The target is a bacterial SnoaL-like protein, or possibly one domain of it: MIRPFNARMKAPLKPAIRNVYADGDTVIVFFDARGIARDGKPYVNTYAWFLDMRDDRIIRASAFFDSVAFNDFWTRVTPSE

The starting binder is an antibody Fv, with heavy and light variable domains: VH: EVQLVESGGGLVKPGGSLRLSCAASGFTLSDNYTNWVRQAPGKGLEWVGRIGSDLYDDPTDYAAPVKGRFTISRDDSKNTLYLQMNSLKSEDTAVYYCTTLILDIEEIYIITYWGQGTLVTVSS VL: QSVLTQPPSVSGAPGQRVTISCTGSSSNIGGGNAVYWYQQLPGTAPKLIIYGNKFRPSGVPDRFSASKSGPSASLAITGLQAEDEADYYCQSYDDSPDTPYVFGTGTKVTVL

The two are predicted to dock like this:
């Protein structure tokens, strides 16, 4: 859920693309991302987004990322009101 | 909106030096990879080099023809990218562009941004 | 060293279809790296018209289309218009550590 993620952020997640792959109607974006959590500490992760495309639009997105880094951030940081 | 503006081009003699600038607005250069690409008059696009995110301690990569002569750096306080060109040769004559590939996480799209280019002429 | 090969020029009359080939190798297009296409109008910087082998960014007309098969890619322009007269470049990443970006040799499209 994007809202609960954003409620934990002081500065938004900024991606740095490693590479883009594509096969058929799937685009794969492999990227690192960094943001600043509300507690002032960075949140850093590596993502692979699998984007299912139709008519030049994304109809489904699936994400693979480091759950250890995510869980540390998620449990450490209190969301804003 | 993202904007890239190159400057610093001009006429220089072979063996000389020149420093190009690429001022960025609408995104933070230190968060992303930014490339220099050149285009000799009447010719195609040629990748020159890149600098990456400060997340990785600003890694740089260079194309073989410029390695050892060109240096890419960034001033984060000015959000500006530089290309220091030394030992210039006539084959370095080109329009130089800075360019970046952006993933917009919110709207989920991929786009490239390019500056307008700055002309470097290496001639006696 | 890796180069994406394009024909130097193609031409067509208004309303016609033209195609531009882009041939790479197993280290770039053939290896699954995405293909990008750029349009460069005279005196301007390149503009992205295709990413991910065949997808158009917002604002690019649907008369531009692209495909990929093995190490080769193709851009098609249907309903050719005068404003399509430009240079077109394909681009991909290369698995080579020294040259991560490879561009095509460029194709001039002339509208007759």
């Amino acid at each position: 859920m994007i809202r609960p993620f954003n409620a934990r952020m002081k500065a938004p997640l900024k991606p740095a693309i490693r590479n883009v792959y594509a096969d058929g109607d799937t685009v794969i974006v492999f990227f690192d991302a960094r943001g600043i959590a509300r507690d002032g500490k960075p949140y850093v992760n590596t993502y692979a987004w699998f984007l299912d495309m139709r008519d030049d639009r994304i109809i489904r997105a699936s994400a693979f990322f480091d759950s250890v880094a995510f869980n540390d951030f998620w449990t450490r940081v209190t969301p804003s009101e | 909106e993202v904007q890239l503006v190159e400057s610093g081009g001009g006429l220089v003699k072979p063996g000389g030096s020149l420093r190009l600038s690429c001022a960025a607005s609408g995104f933070t250069l230190s968060d992303n990879y930014t490339n220099w690409v050149r285009q000799a008059p009447g010719k195609g696009l040629e990748w020159v080099g890149r600098i990456g995110s400060d997340l990785y301690d600003d890694p740089t990569d260079y194309a073989a023809p410029v390695k050892g002569r060109f240096t890419i750096s960034r001033d984060d306080s000015k959000n500006t990218l530089y290309l220091q060109m030394n030992s210039l040769k006539s084959e370095d004559t080109a329009v130089y562009y800075c360019t970046t590939l952006i993933l917009d996480i919110e709207e989920i799209y991929i786009i490239t941004y390019w500056g307008q280019g700055t002309l470097v002429t290496v001639s006696s | 060293q890796s180069v994406l090969t394009q024909p130097p020029s193609v031409s067509g009359a208004p309303g016609q279809r033209v195609t531009i080939s882009c041939t790479g190798s197993s280290s770039n297009i053939g290896g699954g790296n995405a293909v990008y296409w750029y349009q460069q109008l005279p005196g301007t910087a390149p503009k992205l018209i295709i990413y991910g082998n065949k997808f158009r960014p917002s604002g690019v007309p649907d008369r531009f289309s692209a495909s990929k098969s093995g190490p080769s890619a193709s851009l098609a322009i249907t309903g050719l218009q005068a404003e399509d007269e430009a240079d077109y470049y394909c681009q991909s990443y290369d698995d080579s550590p020294d040259t991560p970006y490879v561009f095509g040799t460029g194709t001039k499209v002339t509208v007759l």

The site consists mostly of the target's strands. The heavy-chain CDR-H3 loop lies against a hydrophobic patch that includes target Ile17, Phe31 and Trp49, while heavy-chain Asp31 and Asp54 pair with target Arg34. The light chain follows target Asn19 to Ala22 and reaches Asp25 and Asp56.

Residues are numbered sequentially along each chain, rather than by an antibody scheme. All structures and binding changes here are computed, and none is confirmed by measurement. Each mutant is built from the baseline, the best design so far, and compared with it.

## Mutant 1

With heavy-chain Ile105→Val and Ile110→Ala together, predicted binding suffers badly. In the baseline, Ile105 rests on target Leu13, Pro15 and Trp49, and Ile110 on target Val20. Both swaps trim hydrophobic side chains in CDR-H3, which plausibly leaves the patch underfilled. The mutant cannot be placed reliably on the target, however, and neither swap is tested alone.

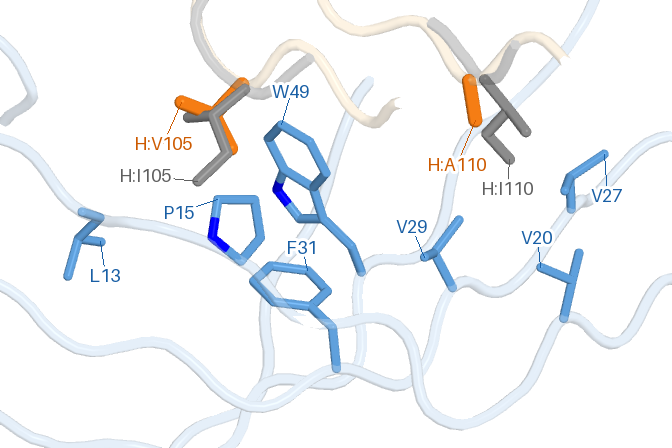
Heavy-chain Ile105→Val and Ile110→Ala near target Leu13, Pro15, Val20 and Trp49, with old side chains gray, new ones orange and target residues blue. These views use one predicted model apiece and draw its polar contacts as dashes; the text follows the consensus of the predictions, so the two can differ.

## Mutant 2

When you put heavy-chain Asn32→Gln into the binder, predicted affinity holds. This CDR-H1 asparagine only grazes target Pro15, Ala16 and Ile17. Glutamine, one carbon longer, hydrogen-bonds to the Pro15 backbone, but that may merely replace a bond to water. The baseline stands.

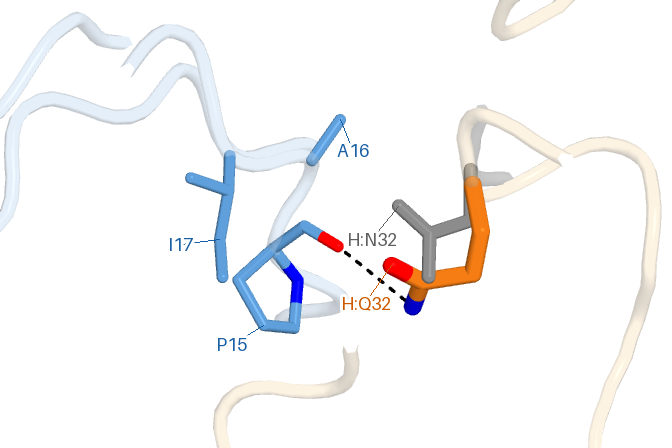
Heavy-chain Asn32→Gln beside target Pro15, Ala16 and Ile17.

## Mutant 3

With light-chain Phe55→Gln, the binder is expected to hold the target about as firmly. The CDR-L2 phenylalanine lies against target Asp25, Val27 and Met53, and glutamine keeps the last two contacts. An aromatic ring seems unnecessary here, though the swap gains nothing and is set aside.

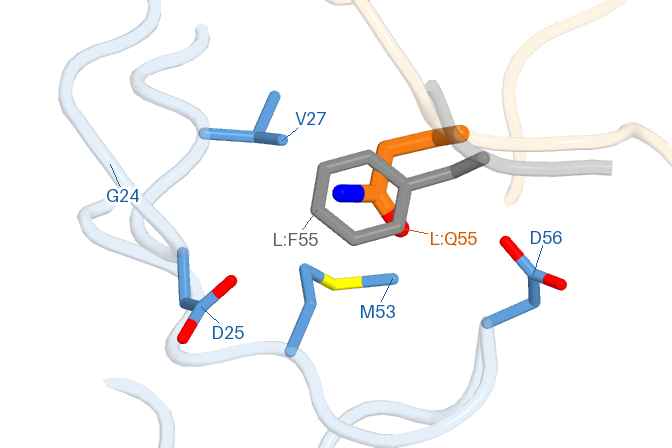
Light-chain Phe55→Gln with target Asp25, Val27 and Met53.

## Mutant 4

The heavy-chain Asp54→Lys mutant underperforms the baseline in predicted binding. Asp54, in CDR-H2, forms a salt bridge with target Arg34, whereas lysine finds no lasting partner. Heavy-chain Asp31 loses its bridge to that arginine too. The likely cause is charge reversal, which replaces attraction with repulsion.

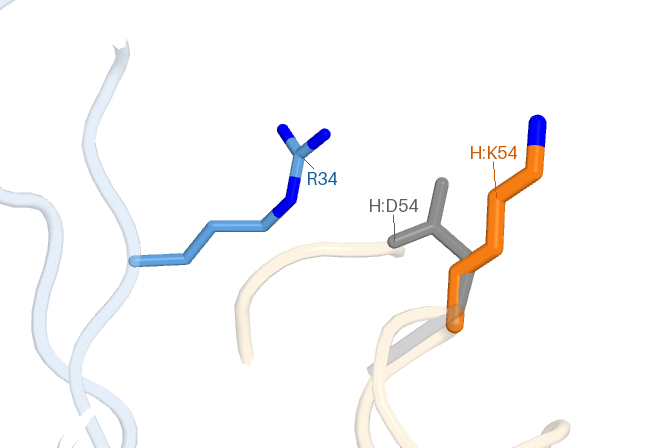
Heavy-chain Asp54→Lys next to target Arg34.

## Mutant 5

For heavy-chain Leu103→Ile, the computed strength of binding shrinks. This CDR-H3 leucine touches target Pro15, Ile17, Phe31 and Trp49. Isoleucine, the same size but branched closer to the backbone, exchanges Trp49 for Val29, suggesting that shape and reach matter as well as hydrophobicity.

Elsewhere, heavy-chain Asp31 switches its salt bridge from target Arg34 to Lys14, and heavy-chain Ile110 leaves target Val20. Leucine stays.

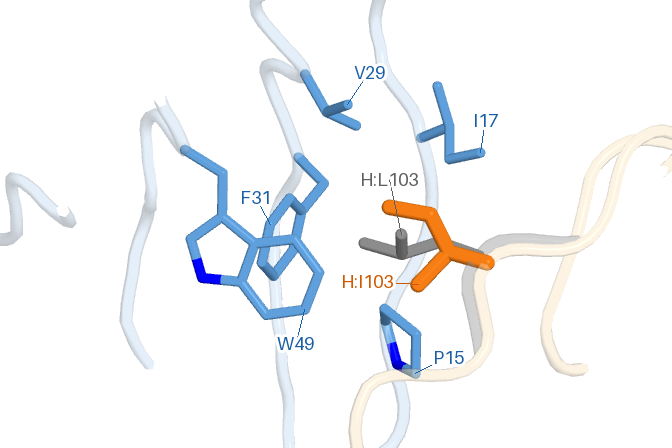
Heavy-chain Leu103→Ile among target Pro15, Ile17, Val29, Phe31 and Trp49.

## Mutant 6

Pairing heavy-chain Tyr33→Ile with light-chain Gly52→Ser is predicted to hurt binding severely. Tyr33, in CDR-H1, only brushes target Ile17, and Gly52, in CDR-L2, sits just within reach of target Ala22 and Val27. No dependable model of the mutant complex emerges, and such faint contacts do not explain the loss. The tyrosine may support neighbouring loops, or serine may crowd a tight space, but the swaps cannot be judged separately.

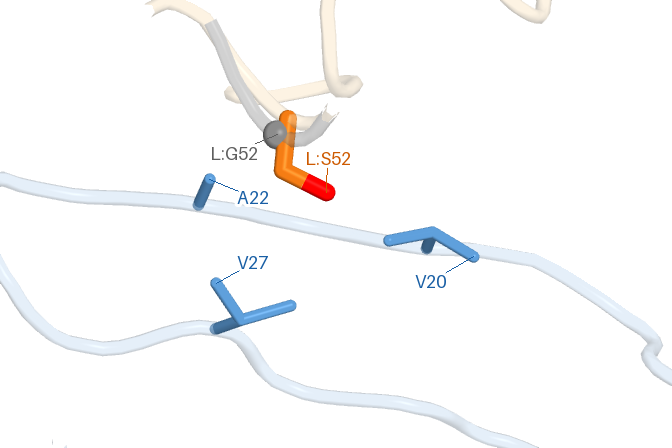
Light-chain Gly52→Ser near target Val20, Ala22 and Val27.

## Mutant 7

With heavy-chain Leu103→Phe and light-chain Gly31→Ser, modelled binding improves. Phenylalanine gives up target Pro15 and adds Val29 while keeping Ile17, Phe31 and, unlike isoleucine, Trp49. A broad ring plausibly suits this aromatic patch. Light-chain position 31, in CDR-L1, has no persistent target contact before or after.

Heavy-chain Asn32 gains a hydrogen bond to the target Ile17 backbone, and heavy-chain Ile105 now meets target Phe31. The Asp31–Arg34 and Ile110–Val20 contacts disappear as in mutant 5, so their loss alone probably does not explain that setback. Neither swap can take sole credit, and both enter the baseline.

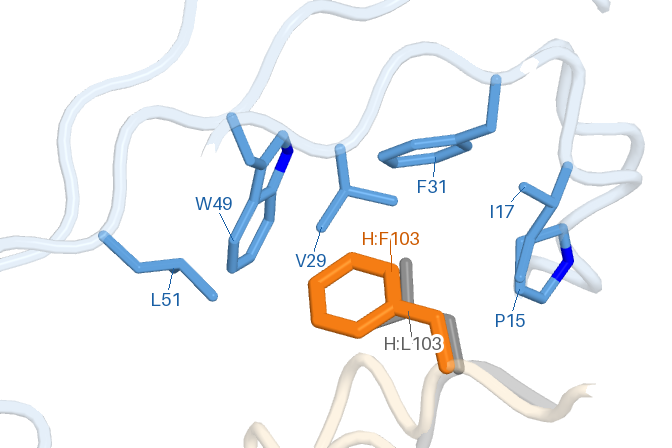
Heavy-chain Leu103→Phe among target Ile17, Val29, Phe31 and Trp49.

## Mutant 8

When you put heavy-chain Asp31→Tyr and light-chain Tyr51→Phe into the binder, predicted affinity falls. In CDR-H1, Asp31 lies against target Lys14, and tyrosine touches both Lys14 and Arg34. In the light-chain framework, Tyr51 skims target Met53, while phenylalanine settles against it.

Heavy-chain Phe103 and Ile110 also pick up target Pro15 and Val20, respectively, though heavy-chain Asn32 loses its bond to the target backbone. More packing evidently guarantees nothing, and the contacts offer no clear explanation. Both swaps are dropped.

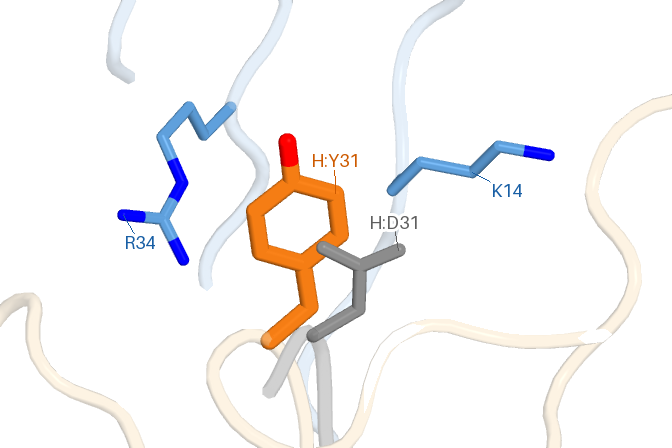
Heavy-chain Asp31→Tyr beside target Lys14 and Arg34.

## Mutant 9

With light-chain Gly32→Leu, the binder is predicted to hold the target more firmly. This CDR-L1 glycine makes a backbone-to-backbone hydrogen bond with target Ala22. Leucine preserves it and adds packing against target Tyr21 and Asp23, probably covering surface that glycine leaves bare.

Heavy-chain Asp31 regains its bridge to target Arg34, and heavy-chain Asn32 leans on target Ala16, while light-chain Lys54 stops packing against target Asp25. Leu32 joins the baseline.

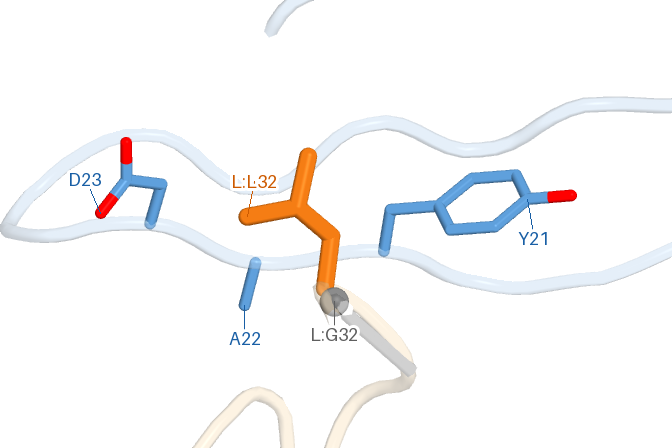
Light-chain Gly32→Leu alongside target Tyr21, Ala22 and Asp23.

## Mutant 10

Heavy-chain Asn32→Gln, now on the updated baseline, roughly parallels it in predicted binding. Glutamine keeps the contact with target Ala16 but loses the hydrogen bond to the Ile17 backbone. As in mutant 2, changing a hydrogen bond here seems to count for little. Asparagine remains.

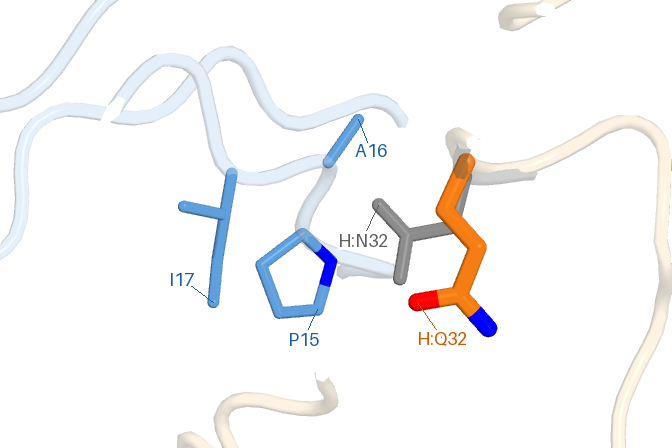
Heavy-chain Asn32→Gln beside target Pro15, Ala16 and Ile17.

## Mutant 11

For light-chain Leu32→Pro, the expected strength of binding persists. Proline lets go of target Asp23 but retains the packing on Tyr21 and the backbone bond with Ala22. This suggests that Tyr21 is the more useful of leucine's two side-chain contacts. The baseline keeps leucine.

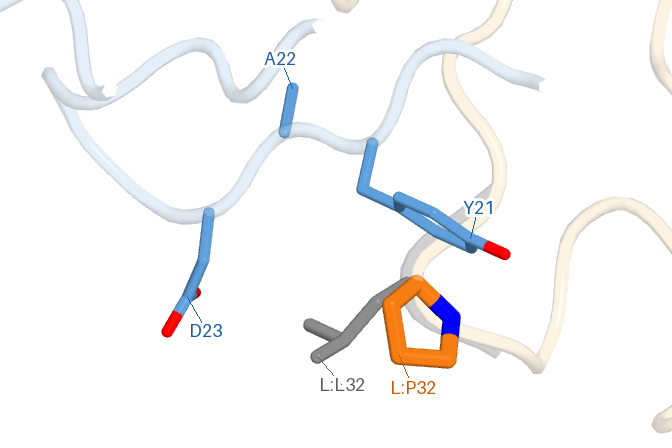
Light-chain Leu32→Pro with target Tyr21, Ala22 and Asp23.

## Mutant 12

Heavy-chain Asp31→Ser seems not to matter for predicted binding. Serine still touches target Lys14 but cannot form the salt bridge with Arg34. Heavy-chain Thr28 gains a hydrogen bond to Lys14, and heavy-chain Tyr56 replaces Asn32 against target Ala16. The bridge appears dispensable, perhaps because these shifts compensate or because heavy-chain Asp54 still pairs with the arginine. The swap is not adopted.

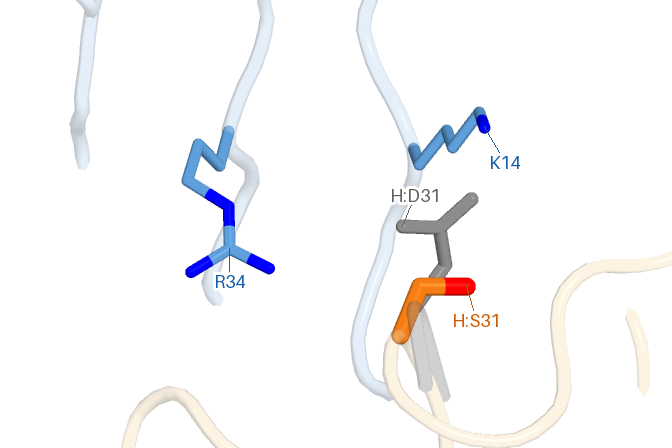
Heavy-chain Asp31→Ser near target Lys14 and Arg34.

## Mutant 13

For light-chain Phe55→Tyr, computed binding is essentially unaffected. Like the earlier glutamine, tyrosine keeps target Val27 and Met53 and gives up Asp25. Light-chain Lys54 adds a hydrogen bond to the target Gly24 backbone without evident benefit. Position 55 appears tolerant of polar groups, and phenylalanine stays.

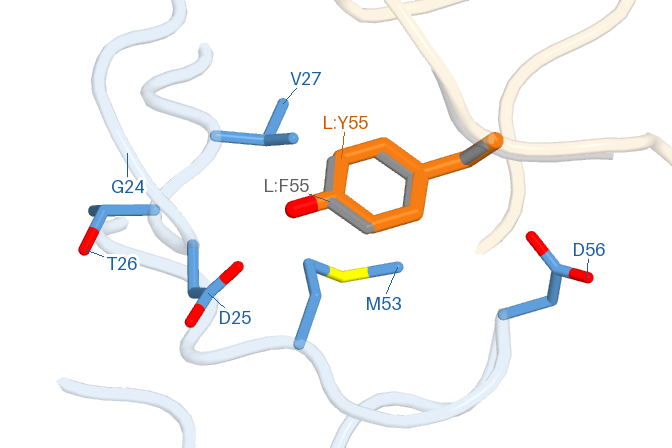
Light-chain Phe55→Tyr with target Gly24, Asp25, Val27 and Met53.

## Mutant 14

When you put light-chain Leu32→Tyr into the binder, modelled affinity holds. Tyrosine reproduces leucine's packing on target Tyr21 and Asp23 and its backbone bond with Ala22. Three quite different side chains now perform alike, so covering Tyr21 probably matters more than exact shape. The baseline is unchanged.

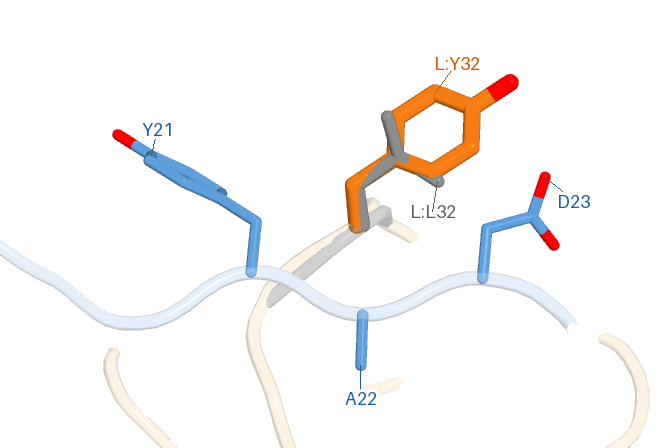
Light-chain Leu32→Tyr alongside target Tyr21, Ala22 and Asp23.

## Mutant 15

With light-chain Tyr93→Arg, the binder is expected to hold the target more firmly. The CDR-L3 tyrosine rests against target Asn19. Arginine maintains that contact and adds a hydrogen bond to the backbone of target Arg18. Its long, flexible side chain can donate hydrogen bonds to a backbone carbonyl, which likely explains the gain despite the nearby positive residue. Arg93 is carried forward.

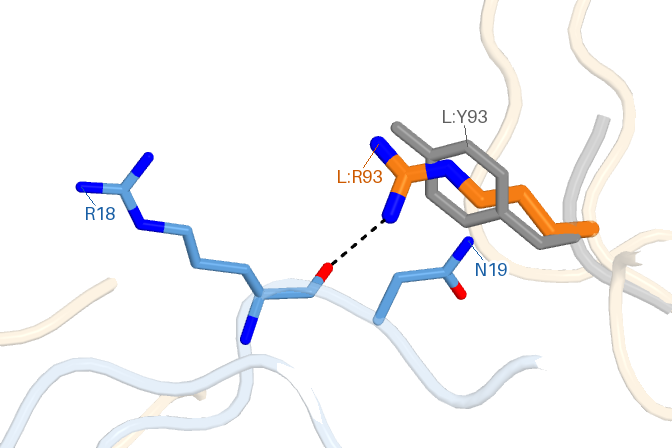
Light-chain Tyr93→Arg next to target Arg18 and Asn19.

## Mutant 16

The heavy-chain Ile105→Leu mutant about matches the baseline in predicted binding. Isoleucine contacts target Leu13, Phe31 and Trp49, and leucine keeps all three and adds Pro15. Branching seems less important here than at position 103, and isoleucine is retained.

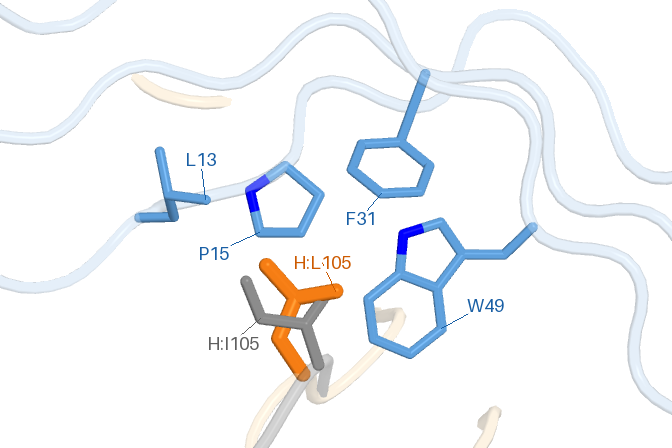
Heavy-chain Ile105→Leu among target Leu13, Pro15, Phe31 and Trp49.

## What this target wants

The best design overall is mutant 15, which carries heavy-chain Leu103→Phe and light-chain Gly31→Ser, Gly32→Leu and Tyr93→Arg. Its interface is modelled with confidence, and it is predicted to bind far better than the starting antibody.

Its sequence is: VH: EVQLVESGGGLVKPGGSLRLSCAASGFTLSDNYTNWVRQAPGKGLEWVGRIGSDLYDDPTDYAAPVKGRFTISRDDSKNTLYLQMNSLKSEDTAVYYCTTLIFDIEEIYIITYWGQGTLVTVSS VL: QSVLTQPPSVSGAPGQRVTISCTGSSSNIGSLNAVYWYQQLPGTAPKLIIYGNKFRPSGVPDRFSASKSGPSASLAITGLQAEDEADYYCQSRDDSPDTPYVFGTGTKVTVL

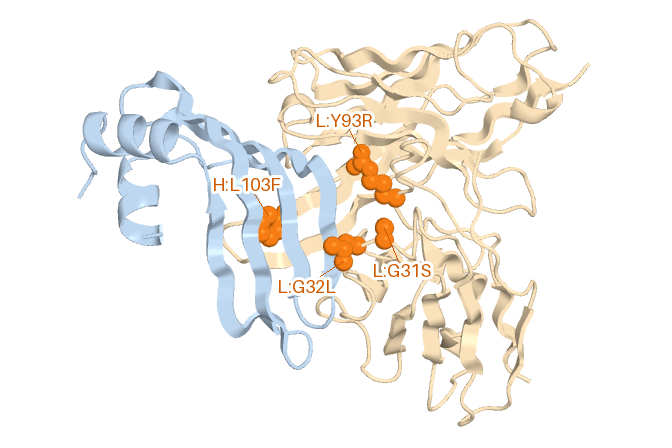
The final complex, with the target pale blue, the binder pale orange and side chains that differ from the start as orange spheres.

The predictions favor substantial hydrophobic side chains in heavy-chain CDR-H3. These include phenylalanine at 103 against target Phe31 and Trp49, although it is tested only alongside light-chain Ser31, and isoleucine or leucine at 105. Heavy-chain Leu101, Ile108 and Ile110 complete the patch, and heavy-chain Asp54 supplies a negative partner for target Arg34.

On the light chain, they favor a residue at 32 that covers target Tyr21 while keeping the backbone bond with Ala22, as leucine, proline and tyrosine all do. Arginine is preferred over tyrosine at 93, where it reaches the target Arg18 backbone. Light-chain 55 and heavy-chain 31 and 32 tolerate the single swaps tried.

The predictions disfavor lysine at heavy-chain 54 and isoleucine at heavy-chain 103. Three pairs are also best avoided, with the blame within each unresolved: heavy-chain Asp31→Tyr with light-chain Tyr51→Phe and, above all, heavy-chain Ile105→Val with Ile110→Ala, and heavy-chain Tyr33→Ile with light-chain Gly52→Ser.